MraZ is a bacterial transcriptional regulator. The site considered here combines a largely hydrophobic helical surface with neighbouring strands and a glycine-rich turn, and the binder is a nanobody.

Target sequence: MLFLGEYDYTIDAKQRLAIPAEVRDVLNPEVHGAAFIAAPGGNGSLWLWPEKTFERLSTEFDSSLLGDDQLDDFERLMFSQAARVPLDSAGRVRLPARLLTQYGLKDSVKVLGVRDHLELVDPVEWEAERKRLEPAKEEMIKSARRTMADRRRKLDQ

Starting nanobody: QVQLVESGGGLVQAGGSLRLSCAASGFTSGILLMAWYRQAPGKQRELVAAIVNGRDTLYADFVKGRFTISRGNAKNTVYLQMNSLSVEDTAVYYCATLSVLEGGRLEKYWGQGTQVTVSS

The two are predicted to dock like this:
Amino acid sequence: MLFLGEYDYTIDAKQRLAIPAEVRDVLNPEVHGAAFIAAPGGNGSLWLWPEKTFERLSTEFDSSLLGDDQLDDFERLMFSQAARVPLDSAGRVRLPARLLTQYGLKDSVKVLGVRDHLELVDPVEWEAERKRLEPAKEEMIKSARRTMADRRRKLDQ
Amino acid sequence: QVQLVESGGGLVQAGGSLRLSCAASGFTSGILLMAWYRQAPGKQRELVAAIVNGRDTLYADFVKGRFTISRGNAKNTVYLQMNSLSVEDTAVYYCATLSVLEGGRLEKYWGQGTQVTVSS
Repeated sequence: MLFLGEYDYTIDAKQRLAIPAEVRDVLNPEVHGAAFIAAPGGNGSLWLWPEKTFERLSTEFDSSLLGDDQLDDFERLMFSQAARVPLDSAGRVRLPARLLTQYGLKDSVKVLGVRDHLELVDPVEWEAERKRLEPAKEEMIKSARRTMADRRRKLDQ
Repeated sequence: QVQLVESGGGLVQAGGSLRLSCAASGFTSGILLMAWYRQAPGKQRELVAAIVNGRDTLYADFVKGRFTISRGNAKNTVYLQMNSLSVEDTAVYYCATLSVLEGGRLEKYWGQGTQVTVSS
């Protein structure tokens, strides 16, 4: 399962957001569930996980990663701010108003496919991030190509 | 792979301040949180501070308001402002990430560490 692309979507007056057809096409309800989990993600964004993917992720929250005290606080932050958002028959989810306010999501949103989850971001903030990354893009590609070539040479030996 | 580069360590007198920085590079789209850990000689590595979702902060009890973790303007950069330092804060300080891998797995990545030495 692989979530790809970026999509310009609208959150309607009933707080509903369409899930891209390309994303829905790769979901299997028996493997991924019939809902998403909206939860805190990286860099101040809200992420949507397939329900069963998030369930599996949550079993990875153990003391080997953070320590006992910090794990409790981390779990309280993650789970208390999460919501289960079922996919309706029209391919939409309904986002709680508290999450929309908390993450600054208004009527326009950018939906990003990030392999096994979706990222919901403000379009203005996303455009600023793209502009920040553009000057470094060519050098990042060159660096990745060198790394891949070096790994290929080691494998051929 | 995520690469972490720390800076800002050094020698400081007790009562003084230091600011540590960490920049993450490489595959950063899966970073769920960034954190500072420390390890003094003969002791286990311990959490100092973490920033979750780029906004929510966690601190170890020993910090007692002396340290502040914050997100930098550059994506995937964090700082640790350390004030009112004491000799007991002498340690190697490590930047770490908790990153989501394919299949919902989590992995912790470490920097090489930066030495902080507090003299009396």

Residues are numbered sequentially along each chain, not by an antibody scheme. All structures, and all verdicts on whether an edit strengthens, weakens or maintains binding, come from computation rather than experiment.

At the start, binder L33, V52 and L58 gather around target F74, while binder L98, L106 and K108 surround target L65. Binder N53 hydrogen-bonds to the turn at target G41 and G44. Each design edits the incumbent, the best sequence so far, and is compared with it.

Design 1 makes L58Q and L101D, and the predicted effect is strongly negative. In the incumbent, CDR2 residue L58 rests on target D73, F74 and L77, while L101 in CDR3 grazes target D116. No reliable pose emerges, but lost hydrophobic contact and repulsion between aspartates are both plausible causes.

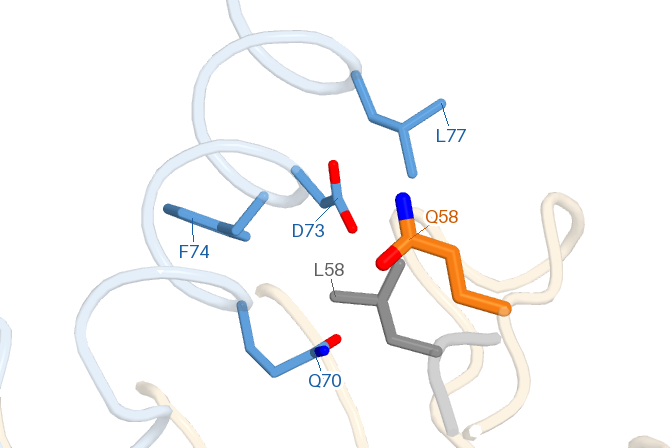
L58Q beside target Q70, D73, F74 and L77, with the old side chain gray, the new one orange and target residues blue. Dashes in these pictures mark polar contacts in a single prediction; the text follows the consensus of the predictions, so the two can differ.

Design 2, with G54S and G104R, is predicted to diminish binding sharply. Binder G54 lies at the edge of the target turn, and G104 skims target T53, R56, L57, E60 and D116. The variant cannot be placed confidently; arginine may be too large for the space.

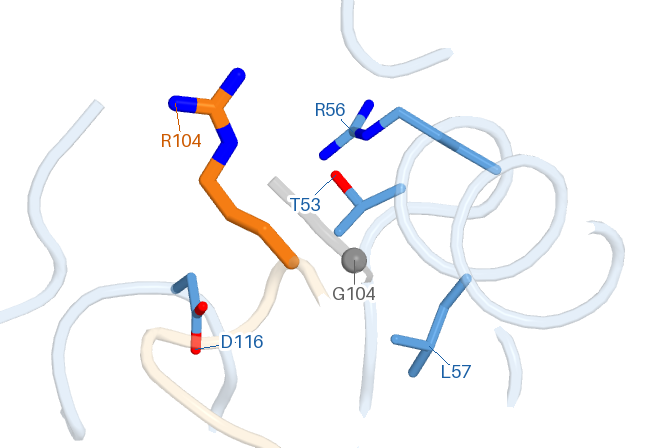
G104R with target T53, R56, L57 and D116.

Design 3 combines N53S and G103H and leaves predicted binding about the same, so neither is kept. Serine preserves the hydrogen bonds to the target turn but loses the one to target Y103. The backbone of binder H103 gains a bond to target R56, which may compensate.

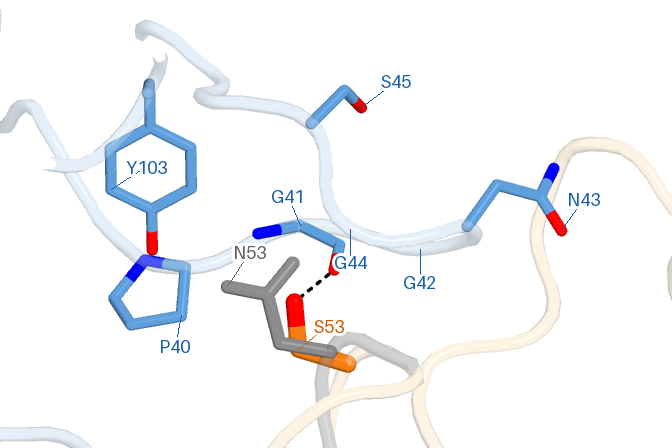
N53S beside target P40 through S45 and Y103.

For design 4, L32W and G104L, the predicted effect is strongly negative. L32 in CDR1 originally sits against target G41 and W47. Both edits add bulk near the target, so crowding is a reasonable guess, though there is no dependable pose to inspect.

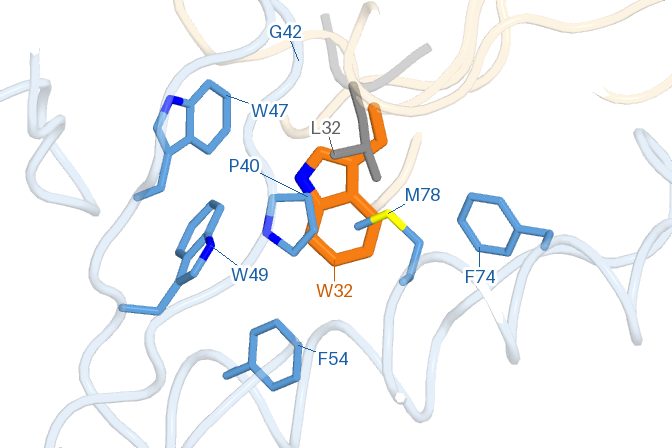
L32W among target P40, W47, W49, F74 and M78.

L58R and G104V, in design 5, greatly diminish predicted binding. Arginine brings a charge to where leucine covered target F74 and L77, and valine puts a branched side chain into CDR3. Either could be responsible, since the complex is too uncertain to interpret.

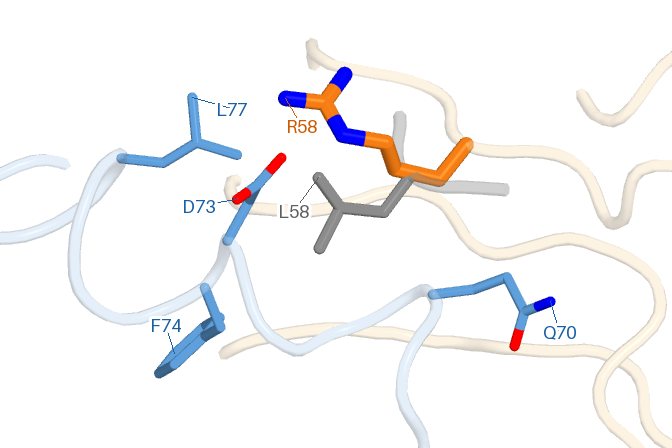
L58R with target Q70, D73, F74 and L77.

Design 6 carries R105T and K108Q, with a negative predicted effect. In the incumbent's CDR3, R105 only brushes target E60, whereas K108 lies against target L65 and hydrogen-bonds to its backbone. No trustworthy pose results, but removing positive charge near an acidic stretch of the target may be costly.

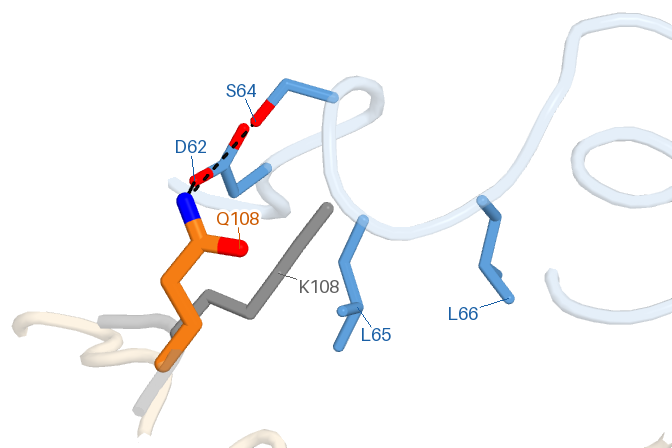
K108Q near target D62, S64, L65 and L66.

Design 7 introduces G103L and L106F, and predicted binding falls steeply. Binder L106 fits among target L57, E60, F61 and L65, where a rigid ring may not. Leucine could also strain the loop at binder position 103; the uncertain pose cannot settle the matter.

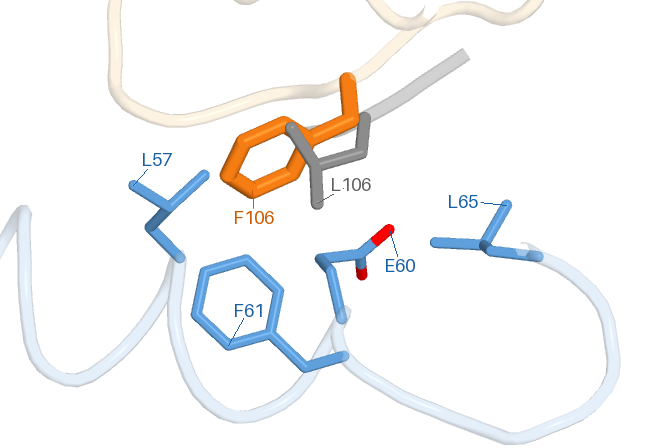
L106F, laid onto the earlier design's pose, with target L57, E60, F61 and L65.

Design 8, G54Q with G104A, is predicted to boost binding and becomes the incumbent. Both glycines had made only glancing contact. Now Q54 leans on target N43, while A104 meets target L57 and bonds through its backbone to target D116. A methyl group may fill space that suits arginine, leucine or valine poorly, although the credit cannot be divided between the edits.

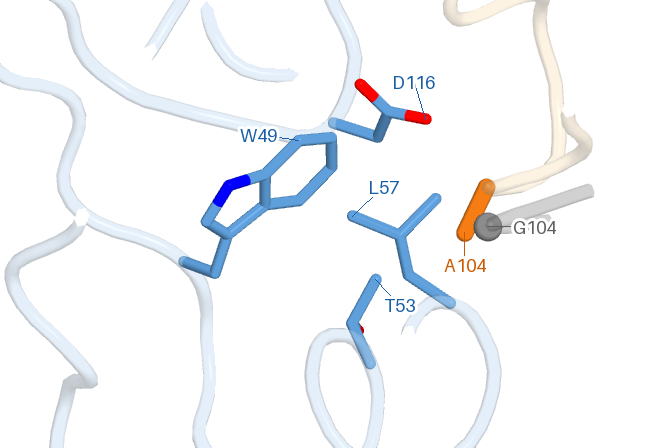
G104A with target W49, T53, L57 and D116.

The predicted effect of design 9, L32Q and Y59F, is strongly negative. Binder L32 had contacted target G41, while Y59 hardly reached target Q70. Without a credible pose, one can only infer that a polar amide is ill suited to the hydrophobic surroundings of position 32.

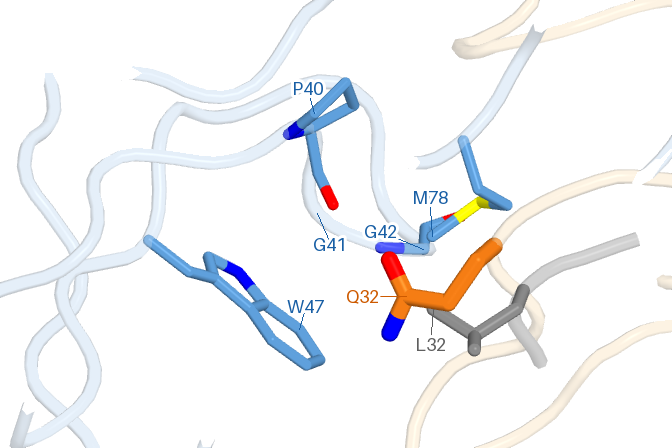
L32Q beside target P40, G41, G42, W47 and M78.

Design 10 pairs A50M with N53S and greatly diminishes predicted binding. Methionine reaches from CDR2 to target F74, where alanine had no lasting contact, but the nanobody shifts. S53 has no stable partner, and binder Y37 loses its bond to target L65. Since serine held the turn in design 3, the methionine may be displacing the binder.

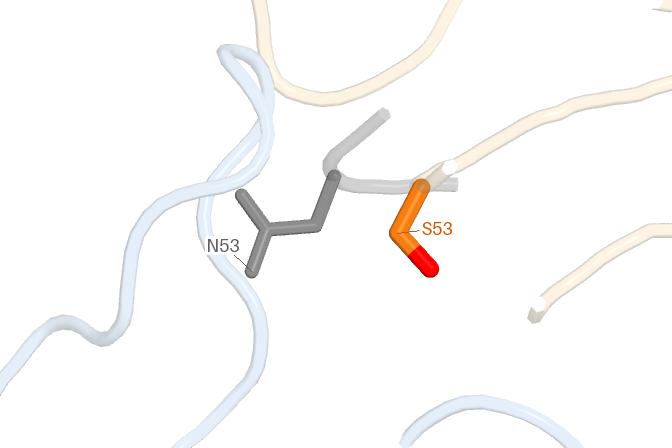
N53S, with the old binder laid onto the new pose.

With N53M and L106I, design 11 has a negative predicted effect. Isoleucine retains leucine's contacts and adds target L65. Methionine touches target P40, F74 and M78 but gives up asparagine's hydrogen bonds to target G44 and Y103, suggesting that extra hydrophobic contact does not repay their loss.

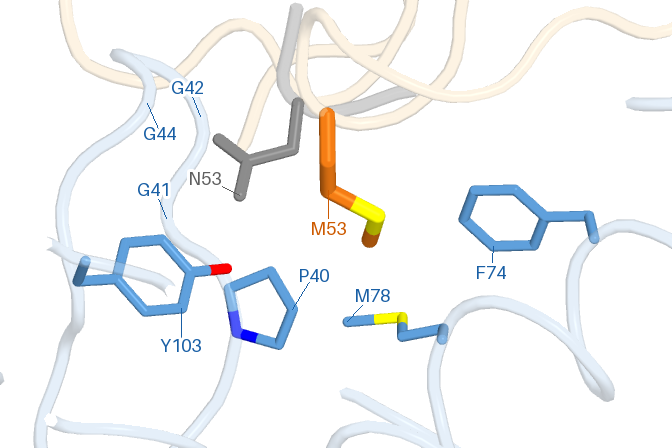
N53M among target P40, G44, F74, M78 and Y103.

Design 12 makes T28I and V100A, which are predicted to diminish binding severely. Binder T28 is peripheral, near target N43, but V100 sits on target W47 and W49. Alanine probably covers those rings less well, though no reliable complex is available to confirm it.

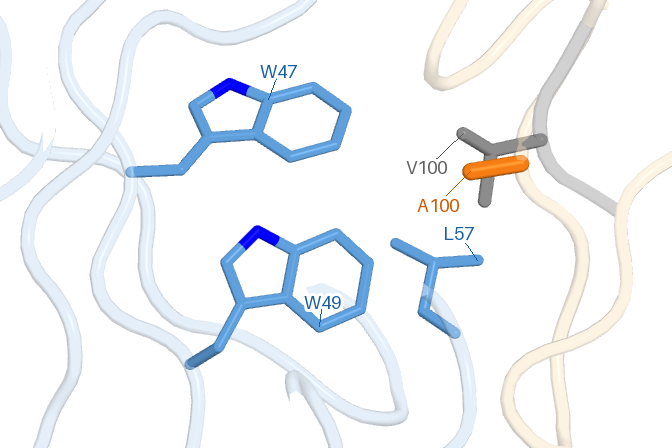
V100A with target W47, W49 and L57.

In design 13, S29N and S99T have a positive predicted effect, and both are carried forward. In CDR1, N29 makes a hydrogen bond to target E119 that the shorter serine lacked, and binder N53 settles against target Y103. Binder position 99 has no steady contact before or after, so any contribution from it is presumably indirect.

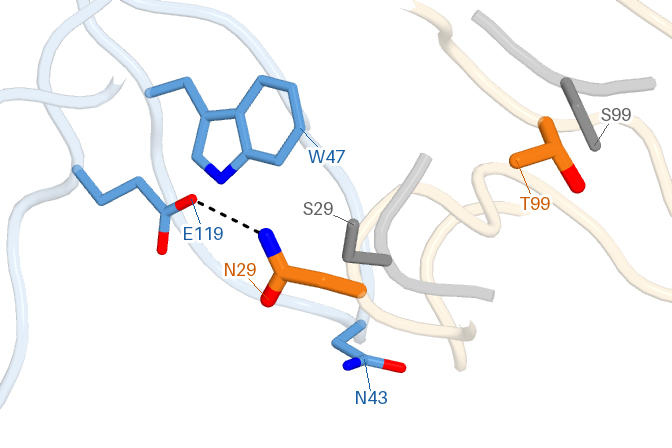
S29N and S99T with target N43, W47 and E119.

Design 14, L98F plus E107M, sharply lowers predicted binding. Binder L98 had rested on target L65, while E107 had no persistent partner. The new pose is unreliable; phenylalanine may overfill the space, or losing glutamate may alter CDR3.

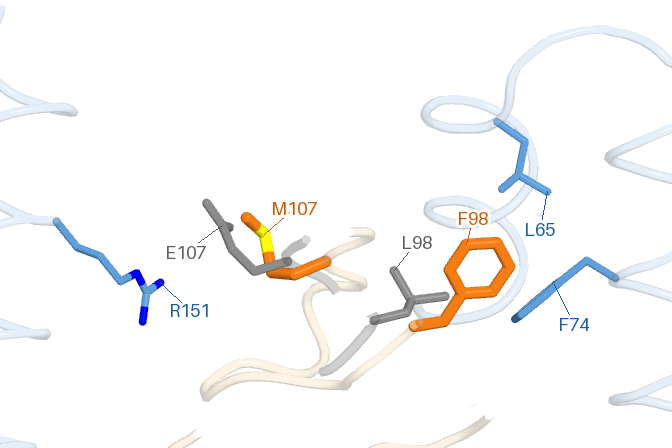
L98F and E107M with target L65, F74 and R151.

Design 15 brings together L32W and V52F, and the predicted effect is strongly negative. Both rings touch more of the target, W32 reaching its W47, L57 and F61, and F52 its P40, L77 and M78. Yet binder N29, I31 and N53 lose hydrogen bonds to target E119, N43 and G41, respectively. The bulk appears to pry these polar contacts apart.

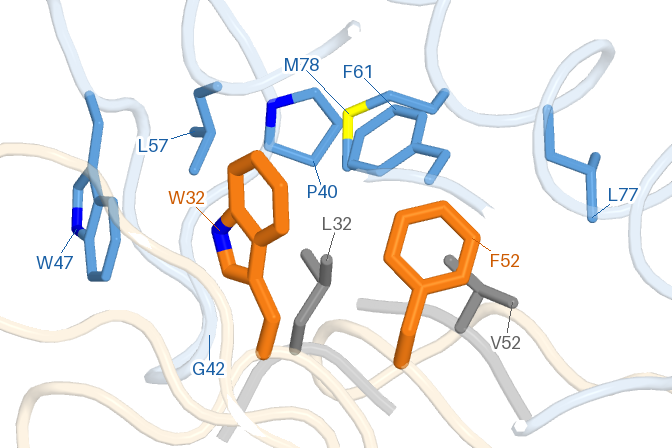
L32W and V52F among target P40, W47, L57, F61, L77 and M78.

Y59Q and L101I make design 16 essentially neutral for predicted binding, and the incumbent stands. Neither position engages the target closely before or after. Gains elsewhere, such as binder L33 meeting target L66, may balance losses such as binder N53's bond to target G41.

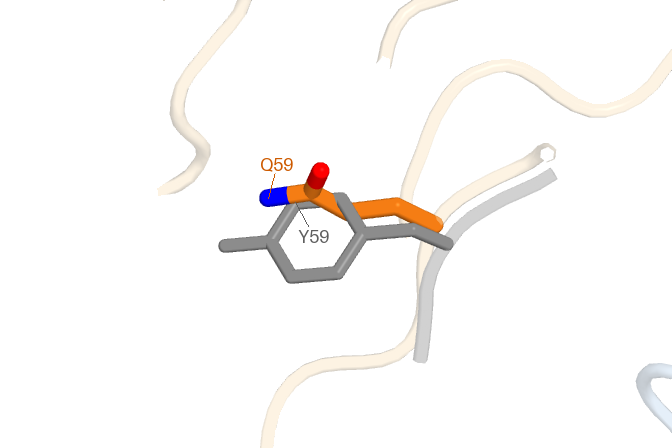
Y59Q in the binder, with no target residue near enough to draw.

Design 17, N29S with L101G, is predicted to diminish binding. Restoring serine removes the bond to target E119, and binder I31 loses its backbone bond to target N43. This fits a useful role for N29, but glycine may also loosen CDR3.

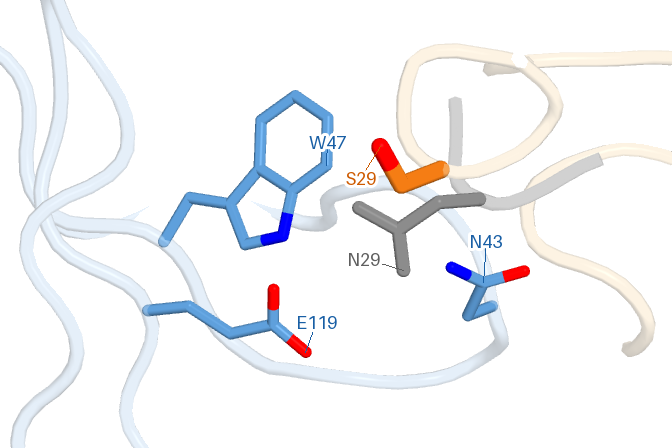
N29S beside target N43, W47 and E119.

Design 18 applies V100I and A104P, which boost predicted binding and are kept. Isoleucine stays on target W47 and W49 with a larger hydrophobic side chain. Proline lacks alanine's backbone bond to target D116 but extends contact from target L57 to W49 and T53, and may stiffen the loop. Neither edit is tested alone.

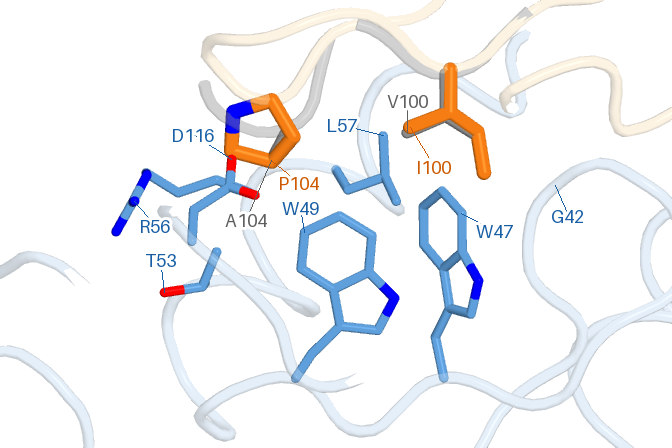
A104P and V100I with target W47, W49, T53, L57 and D116.

Design 18 is the best overall, with predicted binding far better than at the start. Relative to that sequence, it carries S29N, G54Q, S99T, V100I and G104P.

Final nanobody: QVQLVESGGGLVQAGGSLRLSCAASGFTNGILLMAWYRQAPGKQRELVAAIVNQRDTLYADFVKGRFTISRGNAKNTVYLQMNSLSVEDTAVYYCATLTILEGPRLEKYWGQGTQVTVSS

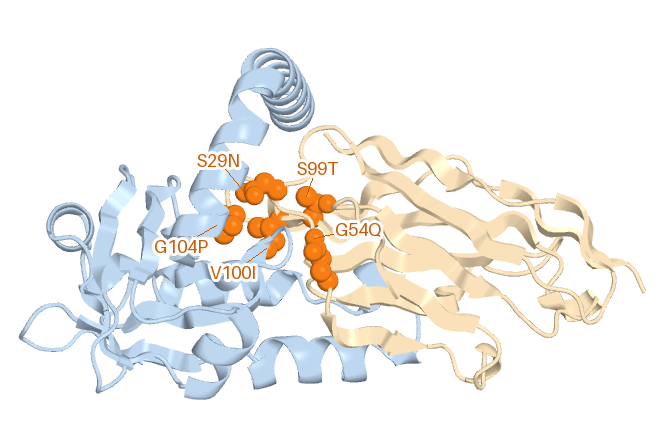
The final complex, with the target pale blue, the binder pale orange and side chains that differ from the start as orange spheres.

Against MraZ, the predictions favor medium-sized aliphatic side chains over the hydrophobic surface. Binder L32, L33, V52, L58 and L98 enclose target F74, I100 covers target W47 and W49, and L106 lies among target L57, F61 and L65, with binder K108 bonding to the nearby target backbone. At binder position 104, they favor a compact residue, alanine or proline.

At the target turn, they favor hydrogen bonding, supplied by binder N53, Q54 and the backbone of I31. Binder N29 also accompanies improvement, although its bond to target E119 is not among the final contacts.

Because the edits come in pairs, the warnings are inferences. The predictions disfavor aromatic bulk at binder positions 32, 52, 98 and 106, polar replacements for L32 or L58, a smaller residue at 100, long or branched side chains at 104, and hydrophobic contact gained at the expense of hydrogen bonds to the turn.